# Side-chain changes in a nanobody against a DUF4160 domain-containing protein

The target was a DUF4160 domain-containing protein: MPTILLILGWRLFFYANEGNEPIHIHARKAEMECKYWLDTDTFDVKEAFTSNMNQQSKKEIKKIIYEHFDYIVSEWSKFFKK

The starting nanobody was: EVQLVESGGGLVQPGGSLRLSCAASGFIFDLWAMSWVRQAPGKGLEWIGRIKKSGSTDYNPSLQSLVTISRDNSKNTLYLQMNSLRAEDTATYYCARSFTPSLLNFRYWGQGTTVTVSS

Computed backbone of the complex, before any changes:
Amino acid sequence: MPTILLILGWRLFFYANEGNEPIHIHARKAEMECKYWLDTDTFDVKEAFTSNMNQQSKKEIKKIIYEHFDYIVSEWSKFFKK
Amino acid sequence: EVQLVESGGGLVQPGGSLRLSCAASGFIFDLWAMSWVRQAPGKGLEWIGRIKKSGSTDYNPSLQSLVTISRDNSKNTLYLQMNSLRAEDTATYYCARSFTPSLLNFRYWGQGTTVTVSS
């Protein structure tokens, strides 16, 4: 589970077995965990799931994902050899 | 670094056709929607349309009968075919890595190619 970004206590990473999925990112901070889809057709960050998160923490991680959108896509492509 | 280079502009007579190209580099072209926009002299930007990574397209309704957007992922190239050109289609045409009309990513625009439609 390589960490591709560590920011504001969030660890963003991929699982090796998810190479056949659309572009995505996992994130964890303390007991909070989530997965988001990065839609490169619409420049949209869509929730796949969240756990132990409130609306403020969802806003926080989505902002991080939007701010690093290009980087996350590039790292996804490198990790899954796409 | 992301680079987008438009070509194929020039002088064309009314009623004519023209195909514009956009050569892309510095990113994984296949993974992104691509757009065409234009700016007529003294006017604002007008979104023409986009092609998604799947190859499906969305067009500005006022232009959709006149234009066709395509891509060749093996050549990292985006195309705009324009038909039945009119004087009002005189503009600088830009390719962009942009996903919706409300989202403008100014970092990833080309330098533009100029089309002049004149008798």

All structures and binding outcomes here were predicted by computer, and none was measured.

## Round 1: D30R

Binder D30, in CDR1, had no steady contact with the target. The D30R variant was predicted to bind far more strongly than the starting design and was kept. The arginine hydrogen-bonded to the backbone of target K82, probably helped by its longer reach and positive charge.

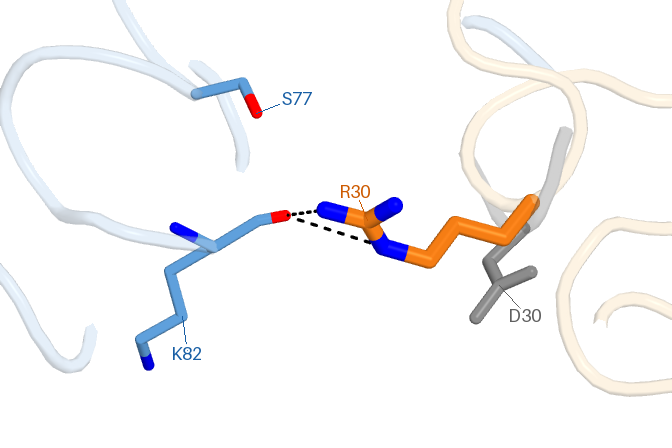
D30R near target S77 and K82, with the old side chain gray, the new one orange and target residues blue. Only one of the repeated predictions is pictured each time, with dashes for its possible hydrogen bonds; the text goes by what most predictions agree on, which may be fewer bonds.

## Round 2: R30L+W32Y

R30 held that new bond, while W32, also in CDR1, lay against target T40, F69, D70 and V73. R30L+W32Y made for a far worse predicted binder than the best design so far. Leucine lost the bond, and tyrosine hydrogen-bonded to target D70 but no longer reached F69. Either loss could have been responsible.

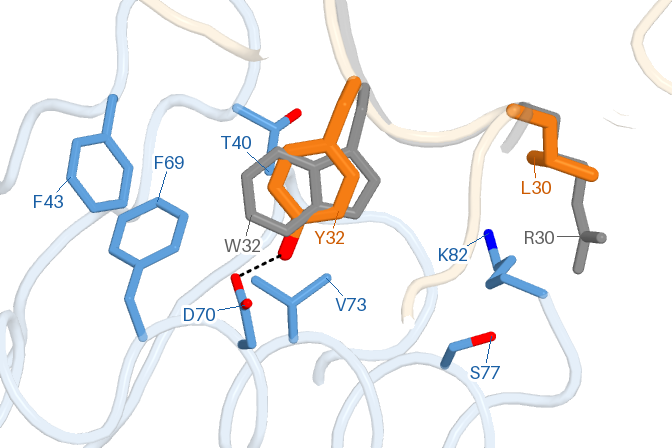
R30L+W32Y with target T40, F69, D70, V73 and K82.

## Round 3: A33G

In CDR1, A33 shared a backbone hydrogen bond with target T40 and rested against D41. Taking on A33G brought a large improvement in modelled binding, and the change was carried forward. Glycine kept that bond and added one from its backbone to target D41, while binder S98 gained contact with target F43. Removing the methyl group probably let the loops sit closer.

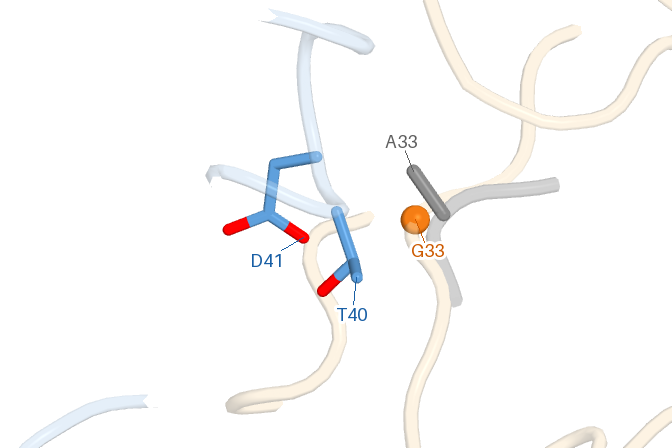
A33G beside target T40 and D41.

## Round 4: L31I+S98I

L31 in CDR1 touched target V73 and bonded to T40 through its own backbone. S98 in CDR3 hydrogen-bonded to the target's T40 backbone and touched F43. The L31I+S98I variant was a weaker predicted binder than the best design so far. I31 preserved the leucine's contacts, whereas I98 touched target T40 and F43 without the hydrogen bond, making it the likelier, though unproven, cause.

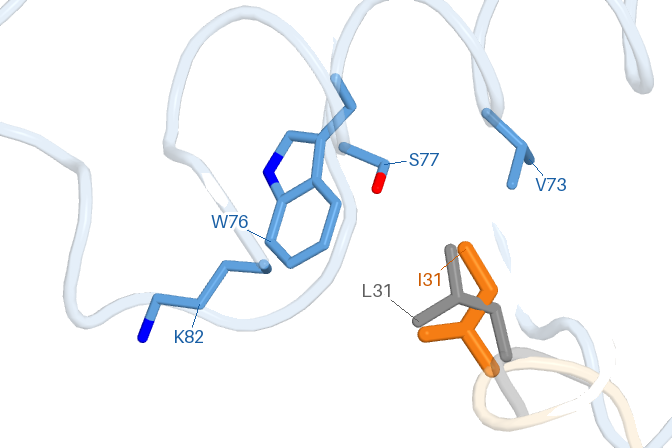
L31I with target V73, W76, S77 and K82.

## Round 5: S102T

S102 in CDR3 had no lasting target contact. S102T left predicted binding about unchanged and was not kept. Threonine found no partner either, which presumably explained the indifference.

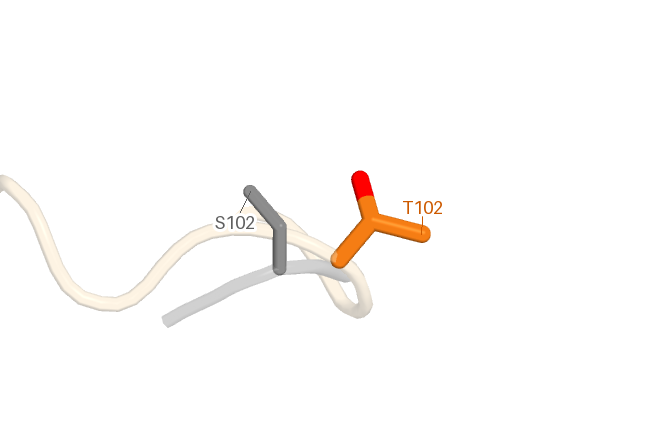
S102T, with no target residue close enough to draw.

## Round 6: F99L

By now, F99 in CDR3 met target D41 only through a hydrogen bond between their backbones. With F99L, the computed result was essentially no change in binding, and phenylalanine stayed. Leucine merely grazed target D41, suggesting that the aromatic ring had contributed little.

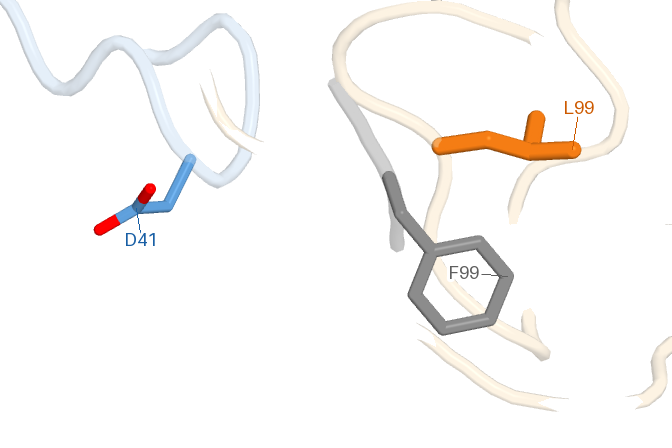
F99L beside target D41.

## Round 7: I28E+F99S

I28 in CDR1 brushed target S74 and S77, and F99 had its backbone bond to target D41. The I28E+F99S variant was predicted to bind more weakly than the best design so far. Serine retained the bond, while glutamate made no steady contact. Added negative charge may have suited this acidic site poorly, but the two changes were not separated.

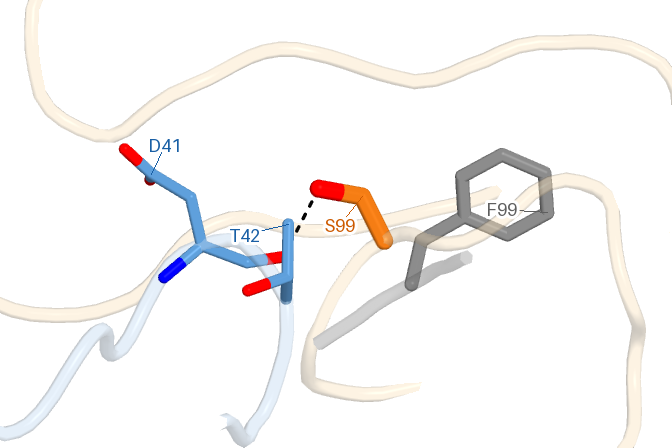
F99S with target D41 and T42.

## Round 8: S98R

Binder S98 bonded to the target's T40 backbone and lay against F43. S98R made for a worse binder in the prediction. Arginine still touched target F43 but lost the bond, and binder R107 came away from F43. The long side chain probably fitted poorly where a small hydroxyl had sat.

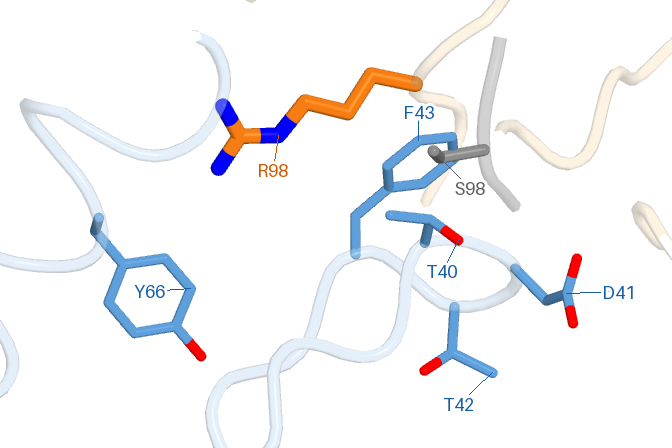
S98R among target T40, D41, T42, F43 and Y66.

## Round 9: L31N

Binder L31 offered a nonpolar side chain to target V73 and a backbone bond to T40. Adopting L31N caused a large loss of predicted binding. Asparagine kept that bond and added one to target S77, but left V73. The new hydrogen bond apparently could not replace leucine's hydrophobic bulk.

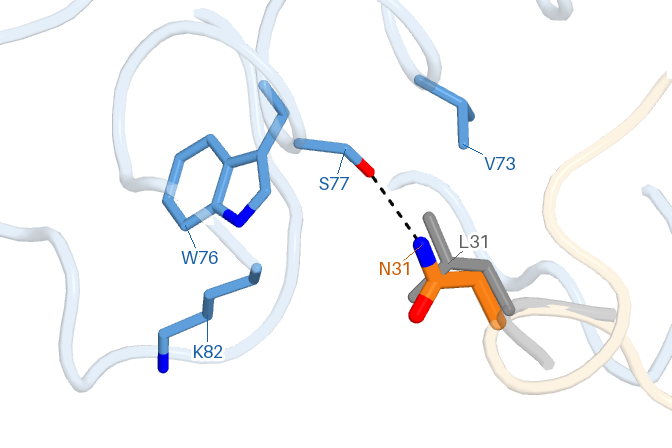
L31N with target V73, W76, S77 and K82.

## Round 10: F99L+F106G

In CDR3, F99 had its backbone bond to target D41, and F106 had no stable target contact. The F99L+F106G variant was a stronger predicted binder and became the best design so far. Neither new residue held on to the target, though binder S98 gained contact with target T42. Since F99L alone had been neutral, the gain pointed to F106G, by itself or together with leucine. Glycine may have let the loop settle differently, but the contacts did not establish that.

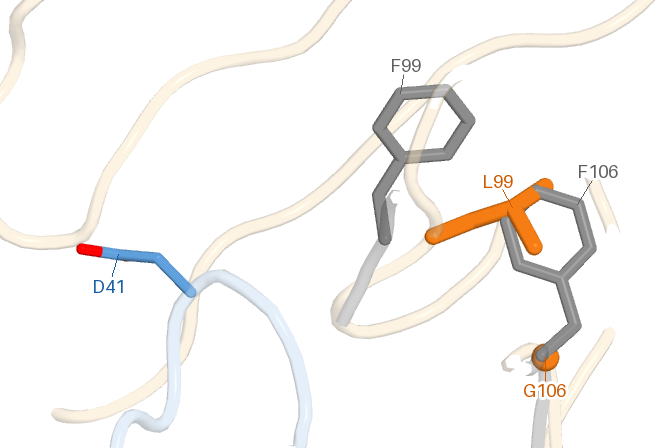
F99L+F106G with target D41.

## Round 11: W32F+G33S

Binder W32 covered target T40, F69, D70 and V73, while the backbone of binder G33 bonded to target T40 and D41. W32F+G33S made for a far worse modelled binder than the best design so far. Phenylalanine lost target D70, and serine, although bonded to both partners, put a side chain back against D41. Reduced coverage and renewed crowding could both have contributed.

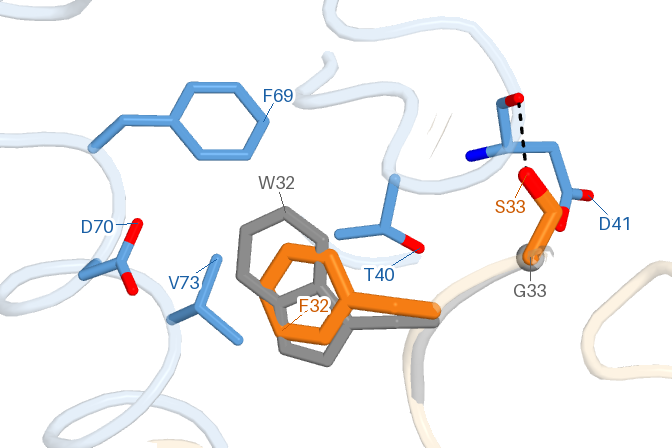
W32F+G33S with target T40, D41, F69, D70 and V73.

## Round 12: W32H

Here binder W32, which spanned target T40 and the helix carrying F69, D70 and V73, was changed alone. With W32H, the expected result was a large loss of binding. Histidine reached only target T40 and F69, and binder S98 lost its hydrogen bond. The smaller, more polar ring seemed unable to fill tryptophan's place.

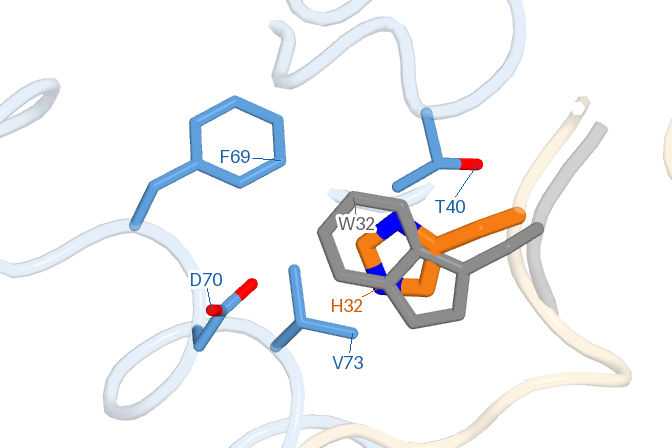
W32H with target T40, F69, D70 and V73.

## Round 13: W32F+S98F

Binder W32 occupied that same patch, while S98 bonded to the target's T40 backbone and touched T42 and F43. The W32F+S98F variant was computed to be weaker than the best design so far. F32 again missed target D70, and F98 retained only target F43. Both losses echoed earlier rounds, so neither could take sole blame.

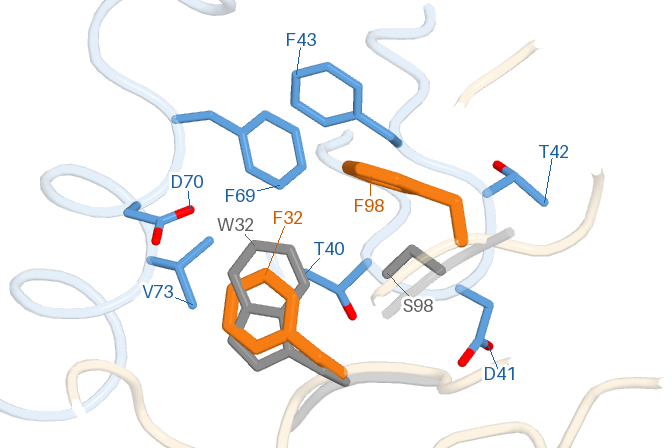
W32F+S98F with target T40, T42, F43, F69, D70 and V73.

## Round 14: L31Q

At this stage, binder L31's only steady contact was its backbone bond to target T40. L31Q made for a worse predicted binder. Glutamine kept that bond and added one to the target's K82 backbone, but binder K53 lost its bond to target T40 and its salt bridge with D41. As with asparagine, a polar side chain seemed to cost more than its extra bond returned.

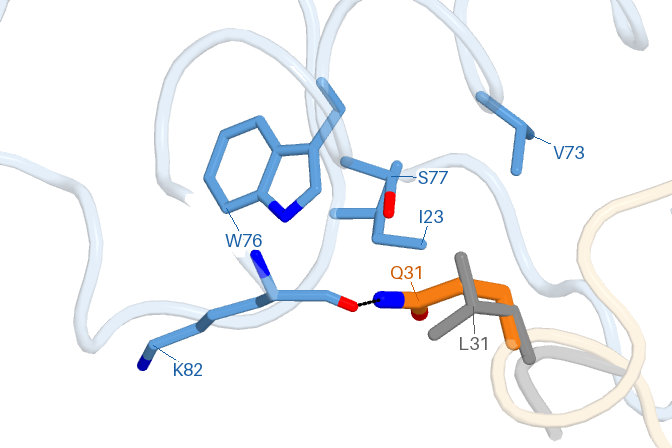
L31Q with target I23, V73, W76, S77 and K82.

## Round 15: R97K

R97 in CDR3 formed a salt bridge with target D70. Taking on R97K led to a large drop in computed binding. Lysine kept the bridge, but binder S98 and N105 lost their contacts with target T42. Charge alone was apparently insufficient, and arginine's broad, flat tip may also have helped position the loop.

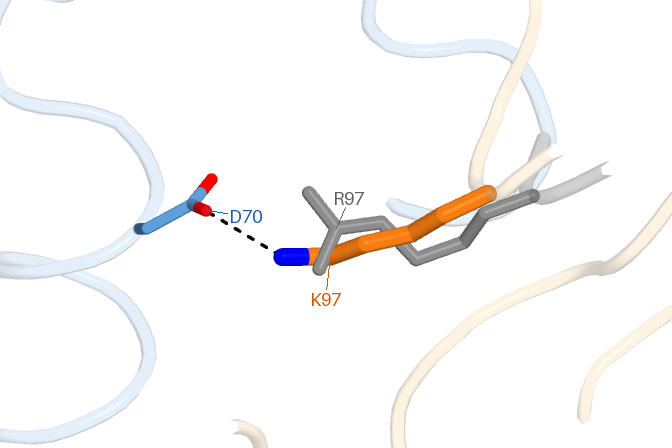
R97K beside target D70.

## Round 16: K53S

K53 in CDR2 hydrogen-bonded to target T40 and held D41 through both a backbone bond and a salt bridge. The K53S variant was predicted to bind about as well as the best design so far, and lysine stayed. Serine kept the backbone bond and made another hydrogen bond to target D41, perhaps offsetting what was lost.

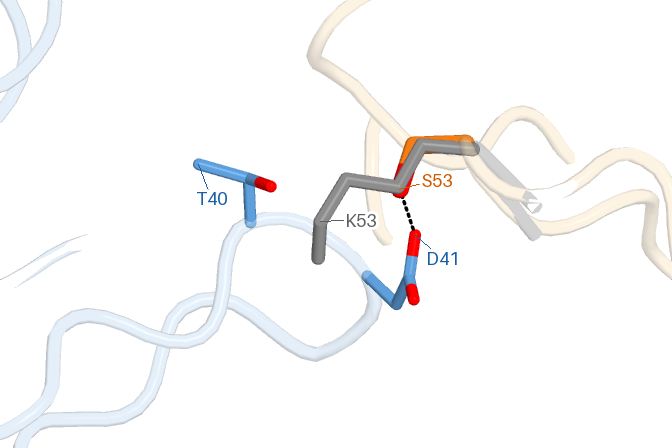
K53S with target T40 and D41.

## Round 17: P101R

P101 in CDR3 made no persistent target contact. P101R made for an essentially unchanged binder in the prediction and was set aside. Arginine did not engage the target either, suggesting that this position lay outside the interface.

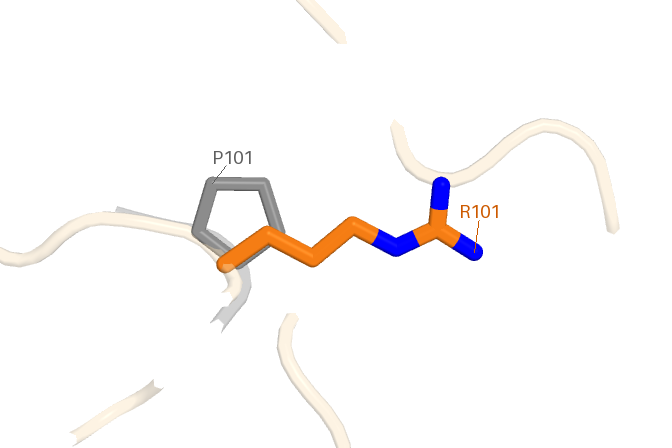
P101R, with no target residue near enough to show.

## Round 18: S98N

Binder S98 still bonded to the target's T40 backbone and touched T42 and F43. With S98N, the modelled result was a loss of binding. Asparagine preserved the bond and the contact with target F43, but lost T42. Serine's small size therefore seemed to matter alongside its hydrogen bond.

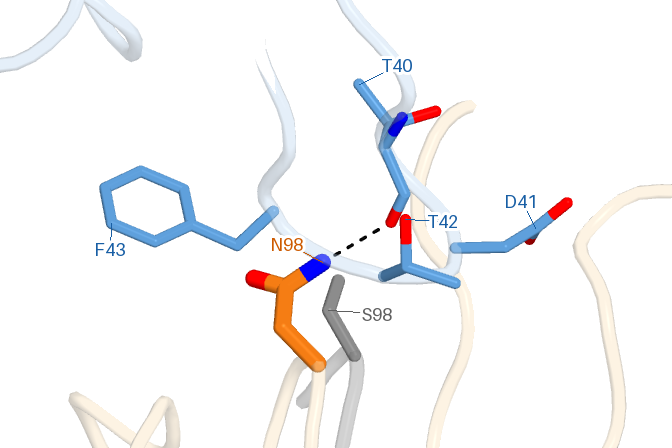
S98N with target T40, D41, T42 and F43.

## The final design and what this target wants

The best design overall carried D30R+A33G+F99L+F106G. It was predicted to bind far better than the start, with a confidently modelled interface.

Its sequence was: EVQLVESGGGLVQPGGSLRLSCAASGFIFRLWGMSWVRQAPGKGLEWIGRIKKSGSTDYNPSLQSLVTISRDNSKNTLYLQMNSLRAEDTATYYCARSLTPSLLNGRYWGQGTTVTVSS

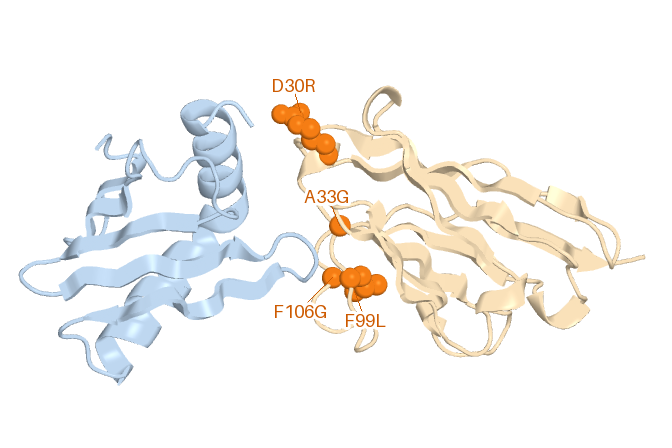
The whole final complex, with the target pale blue, the binder pale orange and side chains that differ from the start as orange spheres.

The predictions favored a binder that fitted closely against the target's T40 to F43 stretch while covering the neighboring helix. In binder CDR1, that meant arginine at 30 to reach target K82, hydrophobic leucine at 31, broad tryptophan at 32 and glycine at 33 for close backbone bonding. In CDR3, it meant arginine at 97 against target D70 and a small hydrogen-bonding serine at 98. Glycine at 106, paired with leucine at 99, seemed to help indirectly. Binder position 53 accepted lysine or serine opposite target D41, and 101 and 102 tolerated the changes tried.

The predictions argued against polar amides at binder position 31, smaller rings at 32, lysine at 97 and larger side chains at 98, even where the replacement preserved a charge or offered an extra hydrogen bond.